# Editing a nanobody against FeoA

The target is the Fe2+ transport system protein FeoA from Azospirillaceae.

Target sequence: MKLSTLRRGQQARIHQINASDSLTRKLLEMGLEEGMDVTLLHEGPIARDPIAIRIAGDRVIALRRRDADAIHLSPLS

Starting nanobody, numbered sequentially along the chain: QVQLVESGGGLVQAGGSLRLSCAASGNISNLNIMGWYRQTPGSQRELVATIARFYGDYAGNTNYVDSVKGRFTISGDNAKNTVYLQMSSLKPEDTAVYYCNLQPFYYRRAEPPDYWGQGTQVTVSS

Co-folded model of the target and the binder:
């Protein structure tokens, strides 16, 4: 399941980030890493973009939906 | 409570430019999406452009509806709590009342209501 398909309020775990080197560096600078739990909090009104996600307990970041396509999720159990 | 005040509207000839401003004040969530909508009489408000603000950065993610891509640019100034809509290559069909909108959200709660400005008229003559 891709992060771009996560529904609001739904939680999952980041399994793999499959992105270019530049996007990977941006995600790490924002604090987004494999193994973290993520919750979708909000979607923008145009093209459901951007998305706002909660990571690392209480940190919220925004991503472009197309960048979220590079982030693969697994269920929390 | 949040207040939004639009400015910069007016009358302009087709092909011209205008810059709209929306100053936000009050108890503003650090996490929000601001945007511009427009409305003509007898129609529903139409979304135009949005800018996401997370961790206080209005220069974040932007989006545009197809009818304004390449002509309008939304931007922000975090120090002034202000967003702008730079409108270029204006057409008569861009004539409308333009409204600023702020969609706040918080970690732990039900969706709060949106905030709206009073609107500013943009009129594009042929």
């Amino acid at each position: 399941m891709k992060l771009s398909t996560l529904r609001r309020g739904q939680q999952a775990r980041i399994h793999q980030i499959n992105a270019s080197d530049s996007l990977t560096r941006k995600l790490l600078e924002m604090g987004l890493e494999e193994g973290m739990d993520v919750t979708l909090l909000h979607e923008g009104p145009i093209a459901r973009d951007p998305i706002a996600i909660r990571i690392a307990g209480d940190r919220v970041i925004a991503l472009r939906r197309r960048d979220a396509d590079a982030i693969h999720l697994s269920p929390l159990s | 409570q949040v207040q939004l005040v639009e400015s910069g509207g007016g009358l302009v000839q087709a092909g011209g430019s205008l810059r709209l401003s929306c100053a936000a004040s009050g108890n503003i969530s650090n996490l929000n999406i601001m945007g511009w909508y427009r409305q003509t009489p007898g129609s529903q408000r139409e979304l135009v452009a949005t800018i996401a603000r997370f961790y206080g950065d209005y220069a974040g993610n932007t989006n545009y509806v197809d009818s304004v891509k390449g002509r309008f640019t939304i931007s922000g100034d975090n120090a002034k709590n202000t967003v702008y809509l730079q409108m270029s290559s204006l057409k008569p069909e861009d004539t409308a009342v333009y409204y600023c909108n702020l969609q706040p959200f918080y970690y732990r709660r039900a969706e709060p209501p949106d905030y709206w400005g009073q609107g500013t008229q943009v009129t594009v003559s042929s």

Every structure and binding change here is a computer prediction, with nothing measured at the bench.

## The three CDR loops

Is there any predicted binding penalty from L31I+Y107P, in CDR1 and CDR3? Prediction: yes, a penalty. Neither design settles into a reliable position on FeoA, so there are no contacts to explain it. The starting design remains the incumbent, the best so far.

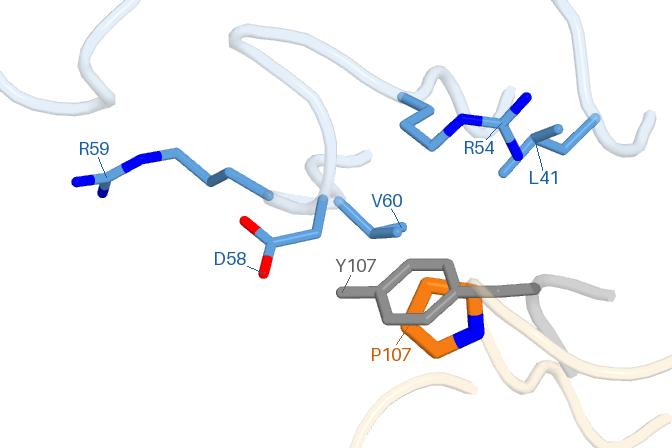
Y107P near target Arg54, Asp58 and Val60, with the old side chain gray, the new one orange and target residues blue. In every panel, a dashed line is a polar contact in that particular model; some don't hold up in repeat predictions, and the text doesn't count them.

Does modelled binding drop with T50I, in CDR2? Prediction: yes, it drops. Isoleucine replaces a hydroxyl with more hydrocarbon, but placement is still too uncertain to say why that hurts. The edit is discarded.

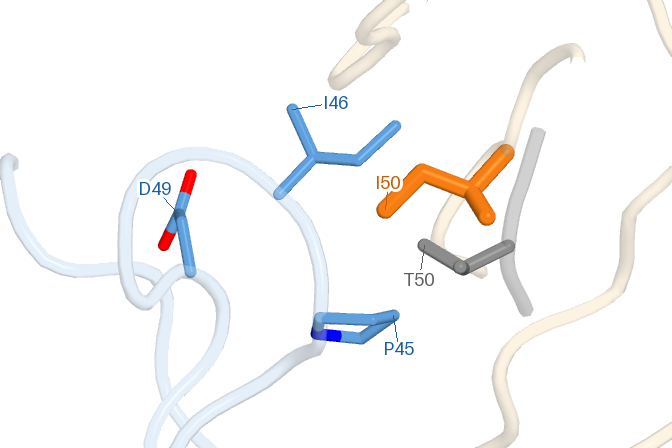
T50I with target Pro45, Ile46 and Asp49.

Does F54L+Y107D leave predicted binding better or worse than the incumbent's? Prediction: better. A credible complex now appears. In CDR2, Leu54 rests against target Pro50 and Ala62, while in CDR3, Asp107 forms a salt bridge with target Arg54. Both pairings make chemical sense, though neither edit can claim the gain alone. Both are kept.

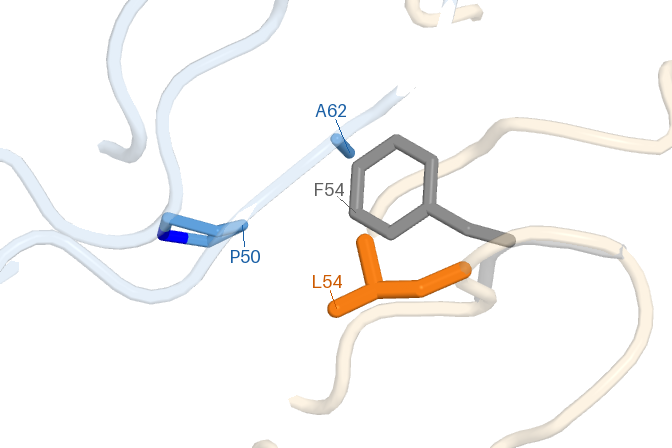
F54L with target Pro50 and Ala62, the old binder overlaid on the new pose.

Any computed penalty from P104A+R109Q, both in CDR3? Prediction: none; it's a bonus. Binder position 104 has no lasting contact either way. Arg109 sits near the like-charged target Arg54, whereas neutral Gln109 only grazes that region. Binder Phe105 leaves target Pro50, but in CDR2, Tyr55 gains a hydrogen bond to target Glu29 and Asp57 a salt bridge to target Arg64. Charge relief or a more flexible loop could contribute. This becomes the incumbent.

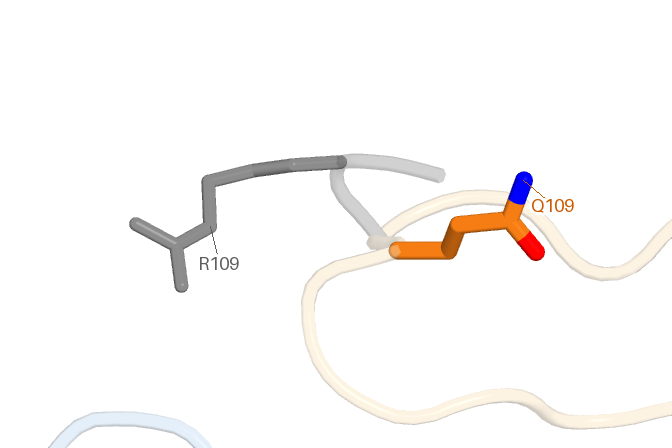
R109Q, the old binder overlaid on the new pose.

## The target's helices and strands

Take L31I+Y55N: does predicted binding drop? Prediction: no, it holds steady. Binder Leu31 touches target Val60, Ile61 and Ala62; isoleucine reaches only Ile61. Binder Tyr55 lies against target Lys26, Glu29 and Met30; asparagine retains only Met30. The Asp57 salt bridge also goes. These losses do not explain a tie, though one edit may offset the other. The incumbent stays.

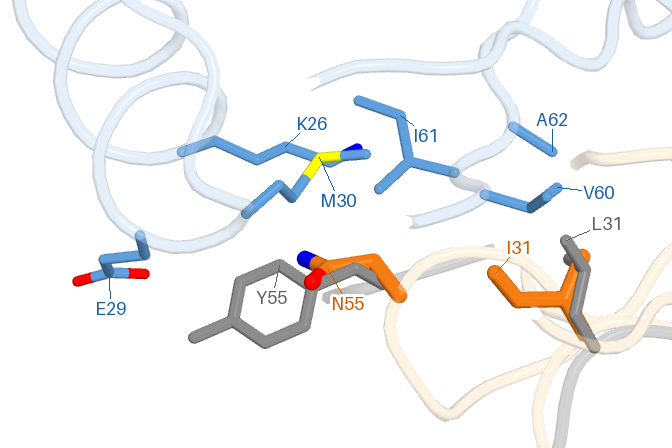
L31I+Y55N with target Lys26, Glu29, Met30 and Val60 to Ala62.

Is modelled binding better or worse with R108K, in CDR3? Prediction: neither; it looks about equal. Binder Arg108 shares a backbone hydrogen bond with target Asp58, while lysine merely brushes Asp58 and Arg54. Two polar links elsewhere also lapse, so the contacts do not account for the tie. Arginine stays.

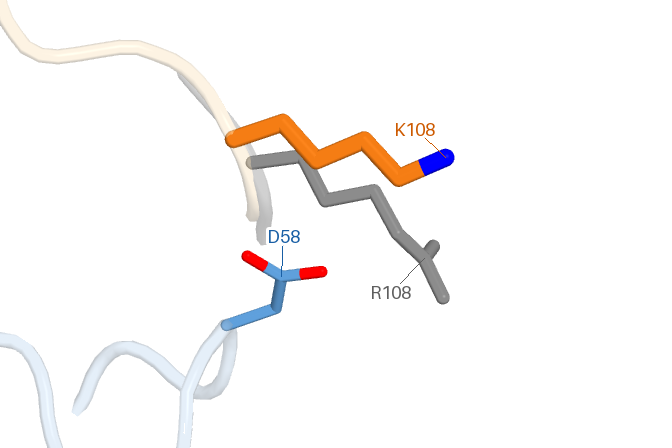
R108K with target Asp58.

Does D57L+D107Q carry a predicted penalty? Prediction: yes, a large one. Binder Asp57 pairs with target Arg64, and binder Asp107 now hydrogen-bonds to the backbone of target Val60. Without them, the nanobody has no dependable placement. Removing two negative charges from an arginine-rich site is a plausible cause, but their shares are unknown. Both aspartates stay.

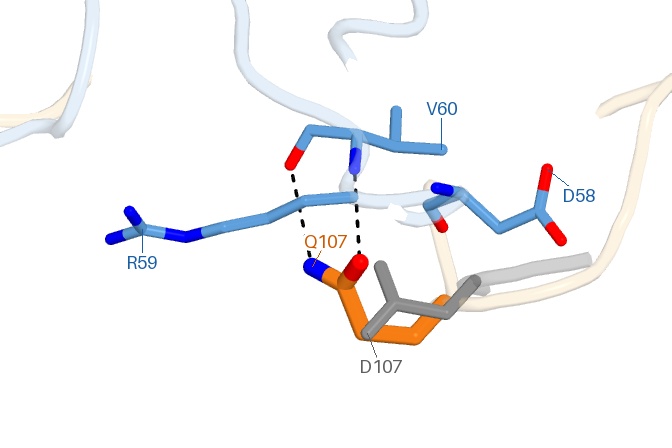
D107Q with target Asp58, Arg59 and Val60.

How about L31F+Y55Q: does computed binding drop? Prediction: yes, steeply. Binder Phe31 touches the same three target residues as leucine, but Gln55 keeps only target Met30, and three binder contacts with target Arg64 and Asp49 vanish. Since asparagine at 55 is tolerated alongside Ile31, losing the tyrosine may not be the whole story. The pair is rejected.

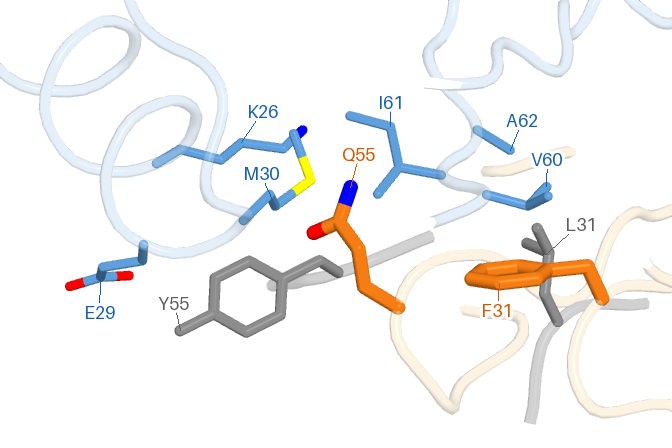
L31F+Y55Q with target Lys26, Glu29, Met30 and Val60 to Ala62.

Does D107K+Q109W make predicted binding better or worse? Prediction: worse. Binder position 107 trades its hydrogen bond to target Val60 for a backbone-mediated one to target Arg54, and bulky Trp109 still only skims the surface. The CDR2 links to target Glu29 and Arg64 disappear. A positive lysine near arginines may be unwelcome, although the tryptophan could share the blame. Neither is kept.

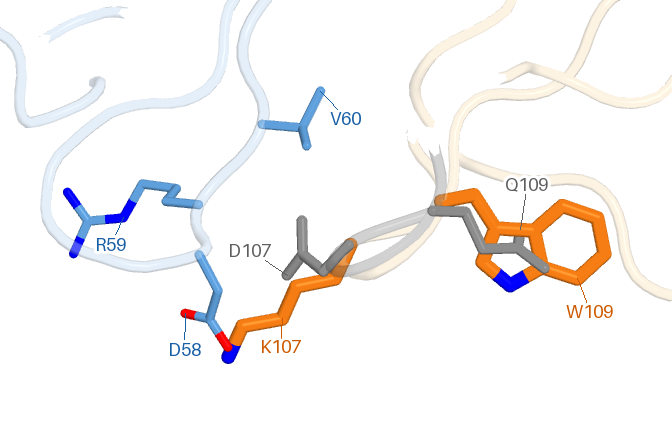
D107K+Q109W with target Asp58, Arg59 and Val60.

Any modelled penalty from Y55F? Prediction: yes, a penalty. This edit removes only a hydroxyl. The ring still meets target Lys26 and Met30, but the hydrogen bond to target Glu29 is gone, along with the Asp57 salt bridge and the bonds from framework Asn61 and Asn63 to target Asp49. The hydroxyl probably helps seat the loop when a ring occupies this spot. Tyrosine stays.

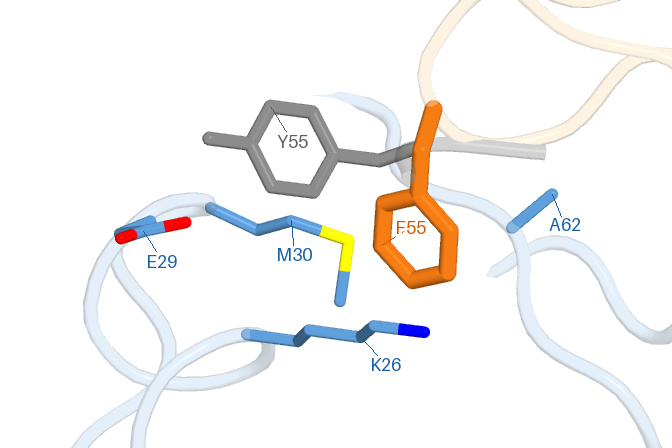
Y55F with target Lys26, Glu29, Met30 and Ala62.

Does predicted binding fall with L54Q? Prediction: yes, it falls. Binder Leu54 nestles among target Pro50, Ala62, Leu63 and Arg64. Glutamine holds only Ala62, adding a hydrogen bond to its backbone, and neighboring Tyr55 loses its bond to target Glu29. One polar bond seems poor payment for a snug fit in a largely nonpolar patch. Leucine stays.

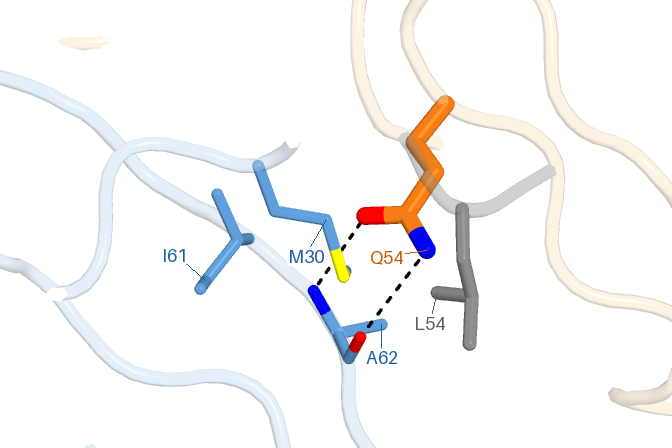
L54Q with target Met30, Ile61 and Ala62, the old binder overlaid on the new pose.

## His42 and the surrounding surface

Is computed binding better or worse with Q103E, in CDR3? Prediction: better. Glutamine and glutamate both hydrogen-bond to target His42, but the charged group may be the stronger acceptor. The interface also shifts: binder Tyr55 switches its hydrogen bond from target Glu29 to Asp67, and binder Leu31 lets go of target Val60 and Ala62. The gain may therefore not be purely local. Glu103 joins the incumbent.

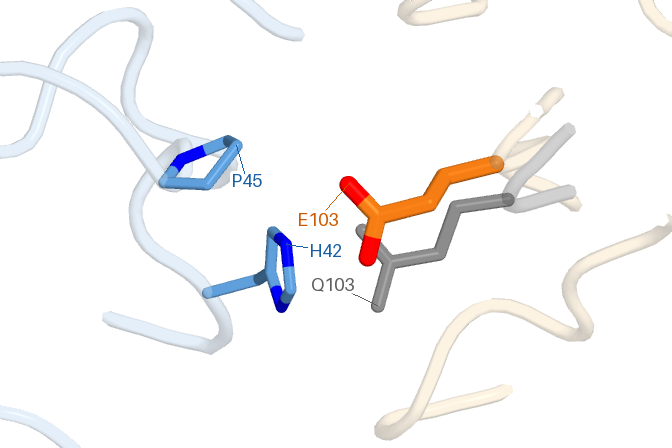
Q103E with target His42 and Pro45.

Is there a predicted cost to Y55G+A110G? Prediction: yes, a heavy one. Binder Tyr55 spans target Lys26, Met30, Leu63 and Arg64 and bonds to Asp67; glycine holds none of them. In CDR3, Gly110 gains a backbone hydrogen bond to target Arg8, where alanine only grazes target Leu41 and Arg54. Binder Glu103 also loses target His42. The missing side chain at 55 is the likelier cause, though two glycines could also loosen the loops. Both are discarded.

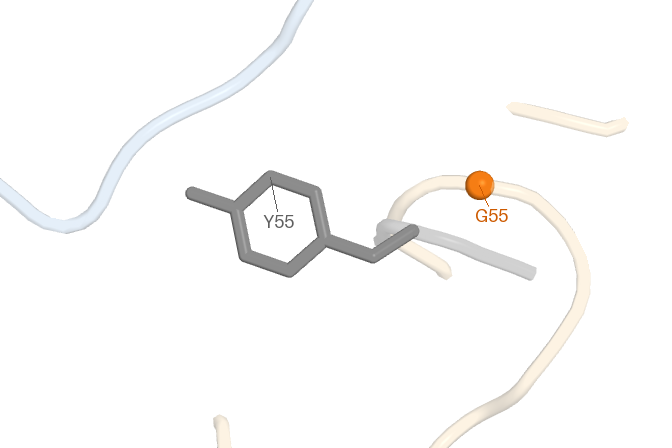
Y55G, the old binder overlaid on the new pose.

Now L31I alone: does modelled binding drop? Prediction: no, it climbs. Leucine and isoleucine both lean on target Ile61, so the contacts do not explain the gain. The edit's earlier appearances, with other changes and on other backgrounds, give no clean reading of it. Ile31 is carried forward.

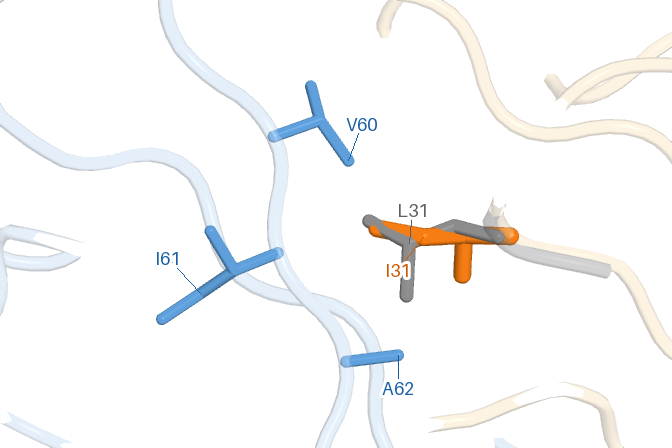
L31I with target Val60, Ile61 and Ala62.

Does Q109R, restoring the original residue, leave predicted binding better or worse? Prediction: neither; it is about equal. Both side chains make only glancing contact with target Leu41 and Val60, and binder Gly60 adds a backbone hydrogen bond to target Arg64. This cautions against crediting the earlier P104A+R109Q gain to charge relief alone. Glutamine stays.

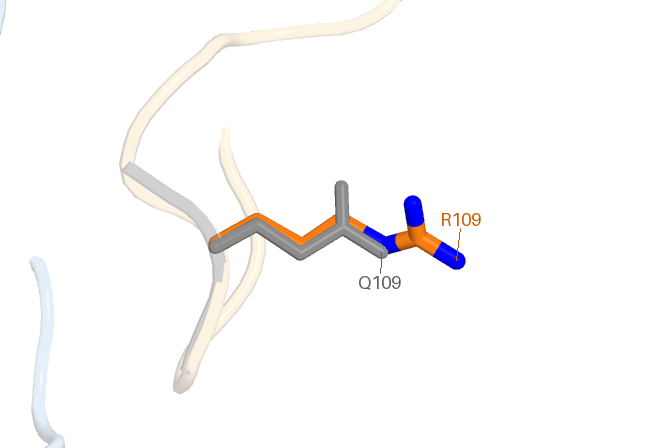
Q109R in close-up.

## CDR2 and CDR3 on the target's face

Any computed penalty from Y55H+P112K? Prediction: yes, a severe one. Binder His55 keeps target Met30 but loses Leu63 and the bond to Asp67, and framework Asn61 releases target Asp49. In CDR3, Lys112 lies against target His42 just as proline does. Histidine may be too short, though giving up proline's rigidity could matter too. The incumbent stands.

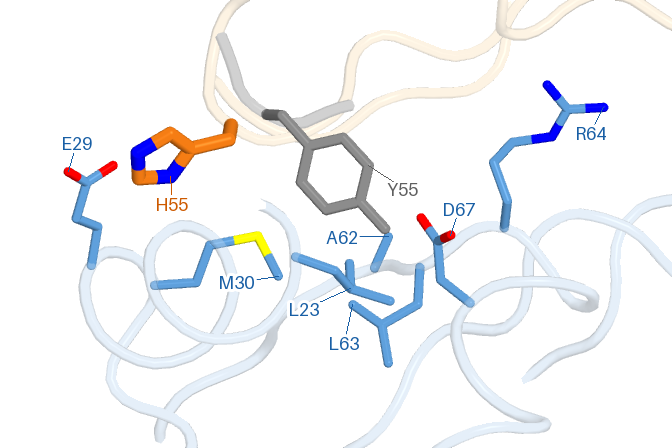
Y55H with target Met30, Leu63, Arg64 and Asp67.

Does predicted binding drop with T50I+E103V? Prediction: yes, sharply. Binder Thr50 contacts target Pro45 and Ile46, whereas isoleucine meets only Pro45. Binder Val103 cannot replace glutamate's hydrogen bond to target His42, and Tyr55 loses target Leu63 and Asp67. Both edits may contribute, since T50I alone also sets back the starting design. Neither is kept.

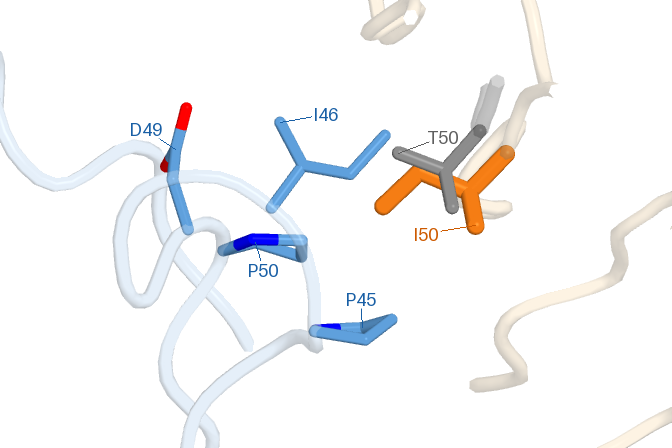
T50I with target Pro45, Ile46, Asp49 and Pro50.

Is modelled binding better or worse with R108N+A110I? Prediction: much worse. In this incumbent, binder Arg108 lies along target Asp58, making both a salt bridge and a backbone hydrogen bond. Asparagine keeps only the backbone bond, while Ile110 remains as peripheral as alanine. Lost charge pairing is a reasonable inference, consistent with lysine being tolerated earlier, but it is not isolated. The pair is rejected.

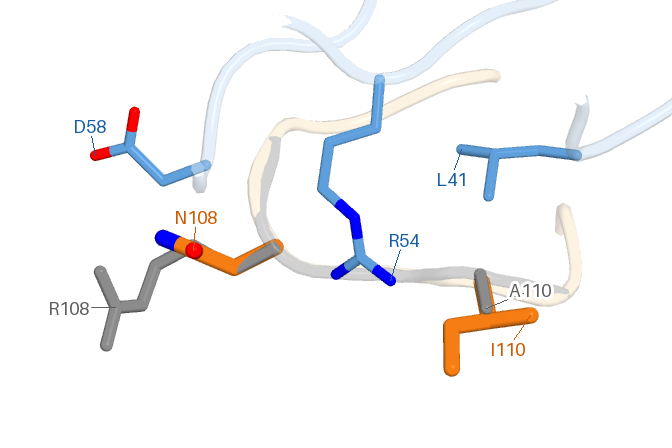
R108N+A110I with target Leu41, Arg54 and Asp58.

## What FeoA asks of a binder

The best design carries L31I+F54L+Q103E+P104A+Y107D+R109Q. Its predicted binding is far better than the start's, with moderate confidence in the interface.

Final sequence: QVQLVESGGGLVQAGGSLRLSCAASGNISNINIMGWYRQTPGSQRELVATIARLYGDYAGNTNYVDSVKGRFTISGDNAKNTVYLQMSSLKPEDTAVYYCNLEAFYDRQAEPPDYWGQGTQVTVSS

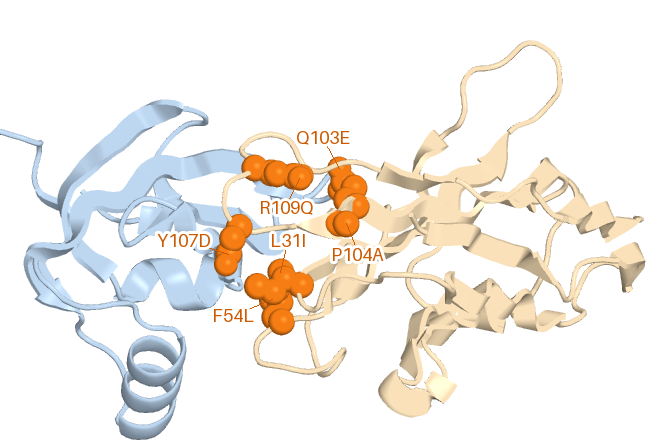
The final complex, with the target pale blue, the binder pale orange and side chains that differ from the start as orange spheres.

The predictions favor a nonpolar center. Binder Leu54 fits against target Pro50, Ala62 and Leu63, and Ile31 against target Ile61. Binder Tyr55 supplies a ring for target Met30 and a hydroxyl for Asp67. Binder Phe105 covers target His42, Ala52 and Val60, while Leu47 and Thr50 meet the target's Pro45–Ile46 loop, although positions 47 and 105 are never varied.

Around that center, the predictions favor matched polar groups: binder Glu103 for target His42, Asp107 beside the target's Arg59 and Val60, and a positive residue at 108 for target Asp58. The unedited framework residues Asn61 and Asn63 bond to target Asp49. Binder position 109 accepts glutamine or arginine.

The clearest things to avoid, on single-edit predictions, are glutamine at binder position 54, phenylalanine at 55 and, with less structural support, isoleucine at 50. Paired edits also warn against stripping the charges from binder positions 57, 103, 107 and 108, without establishing what each is worth alone.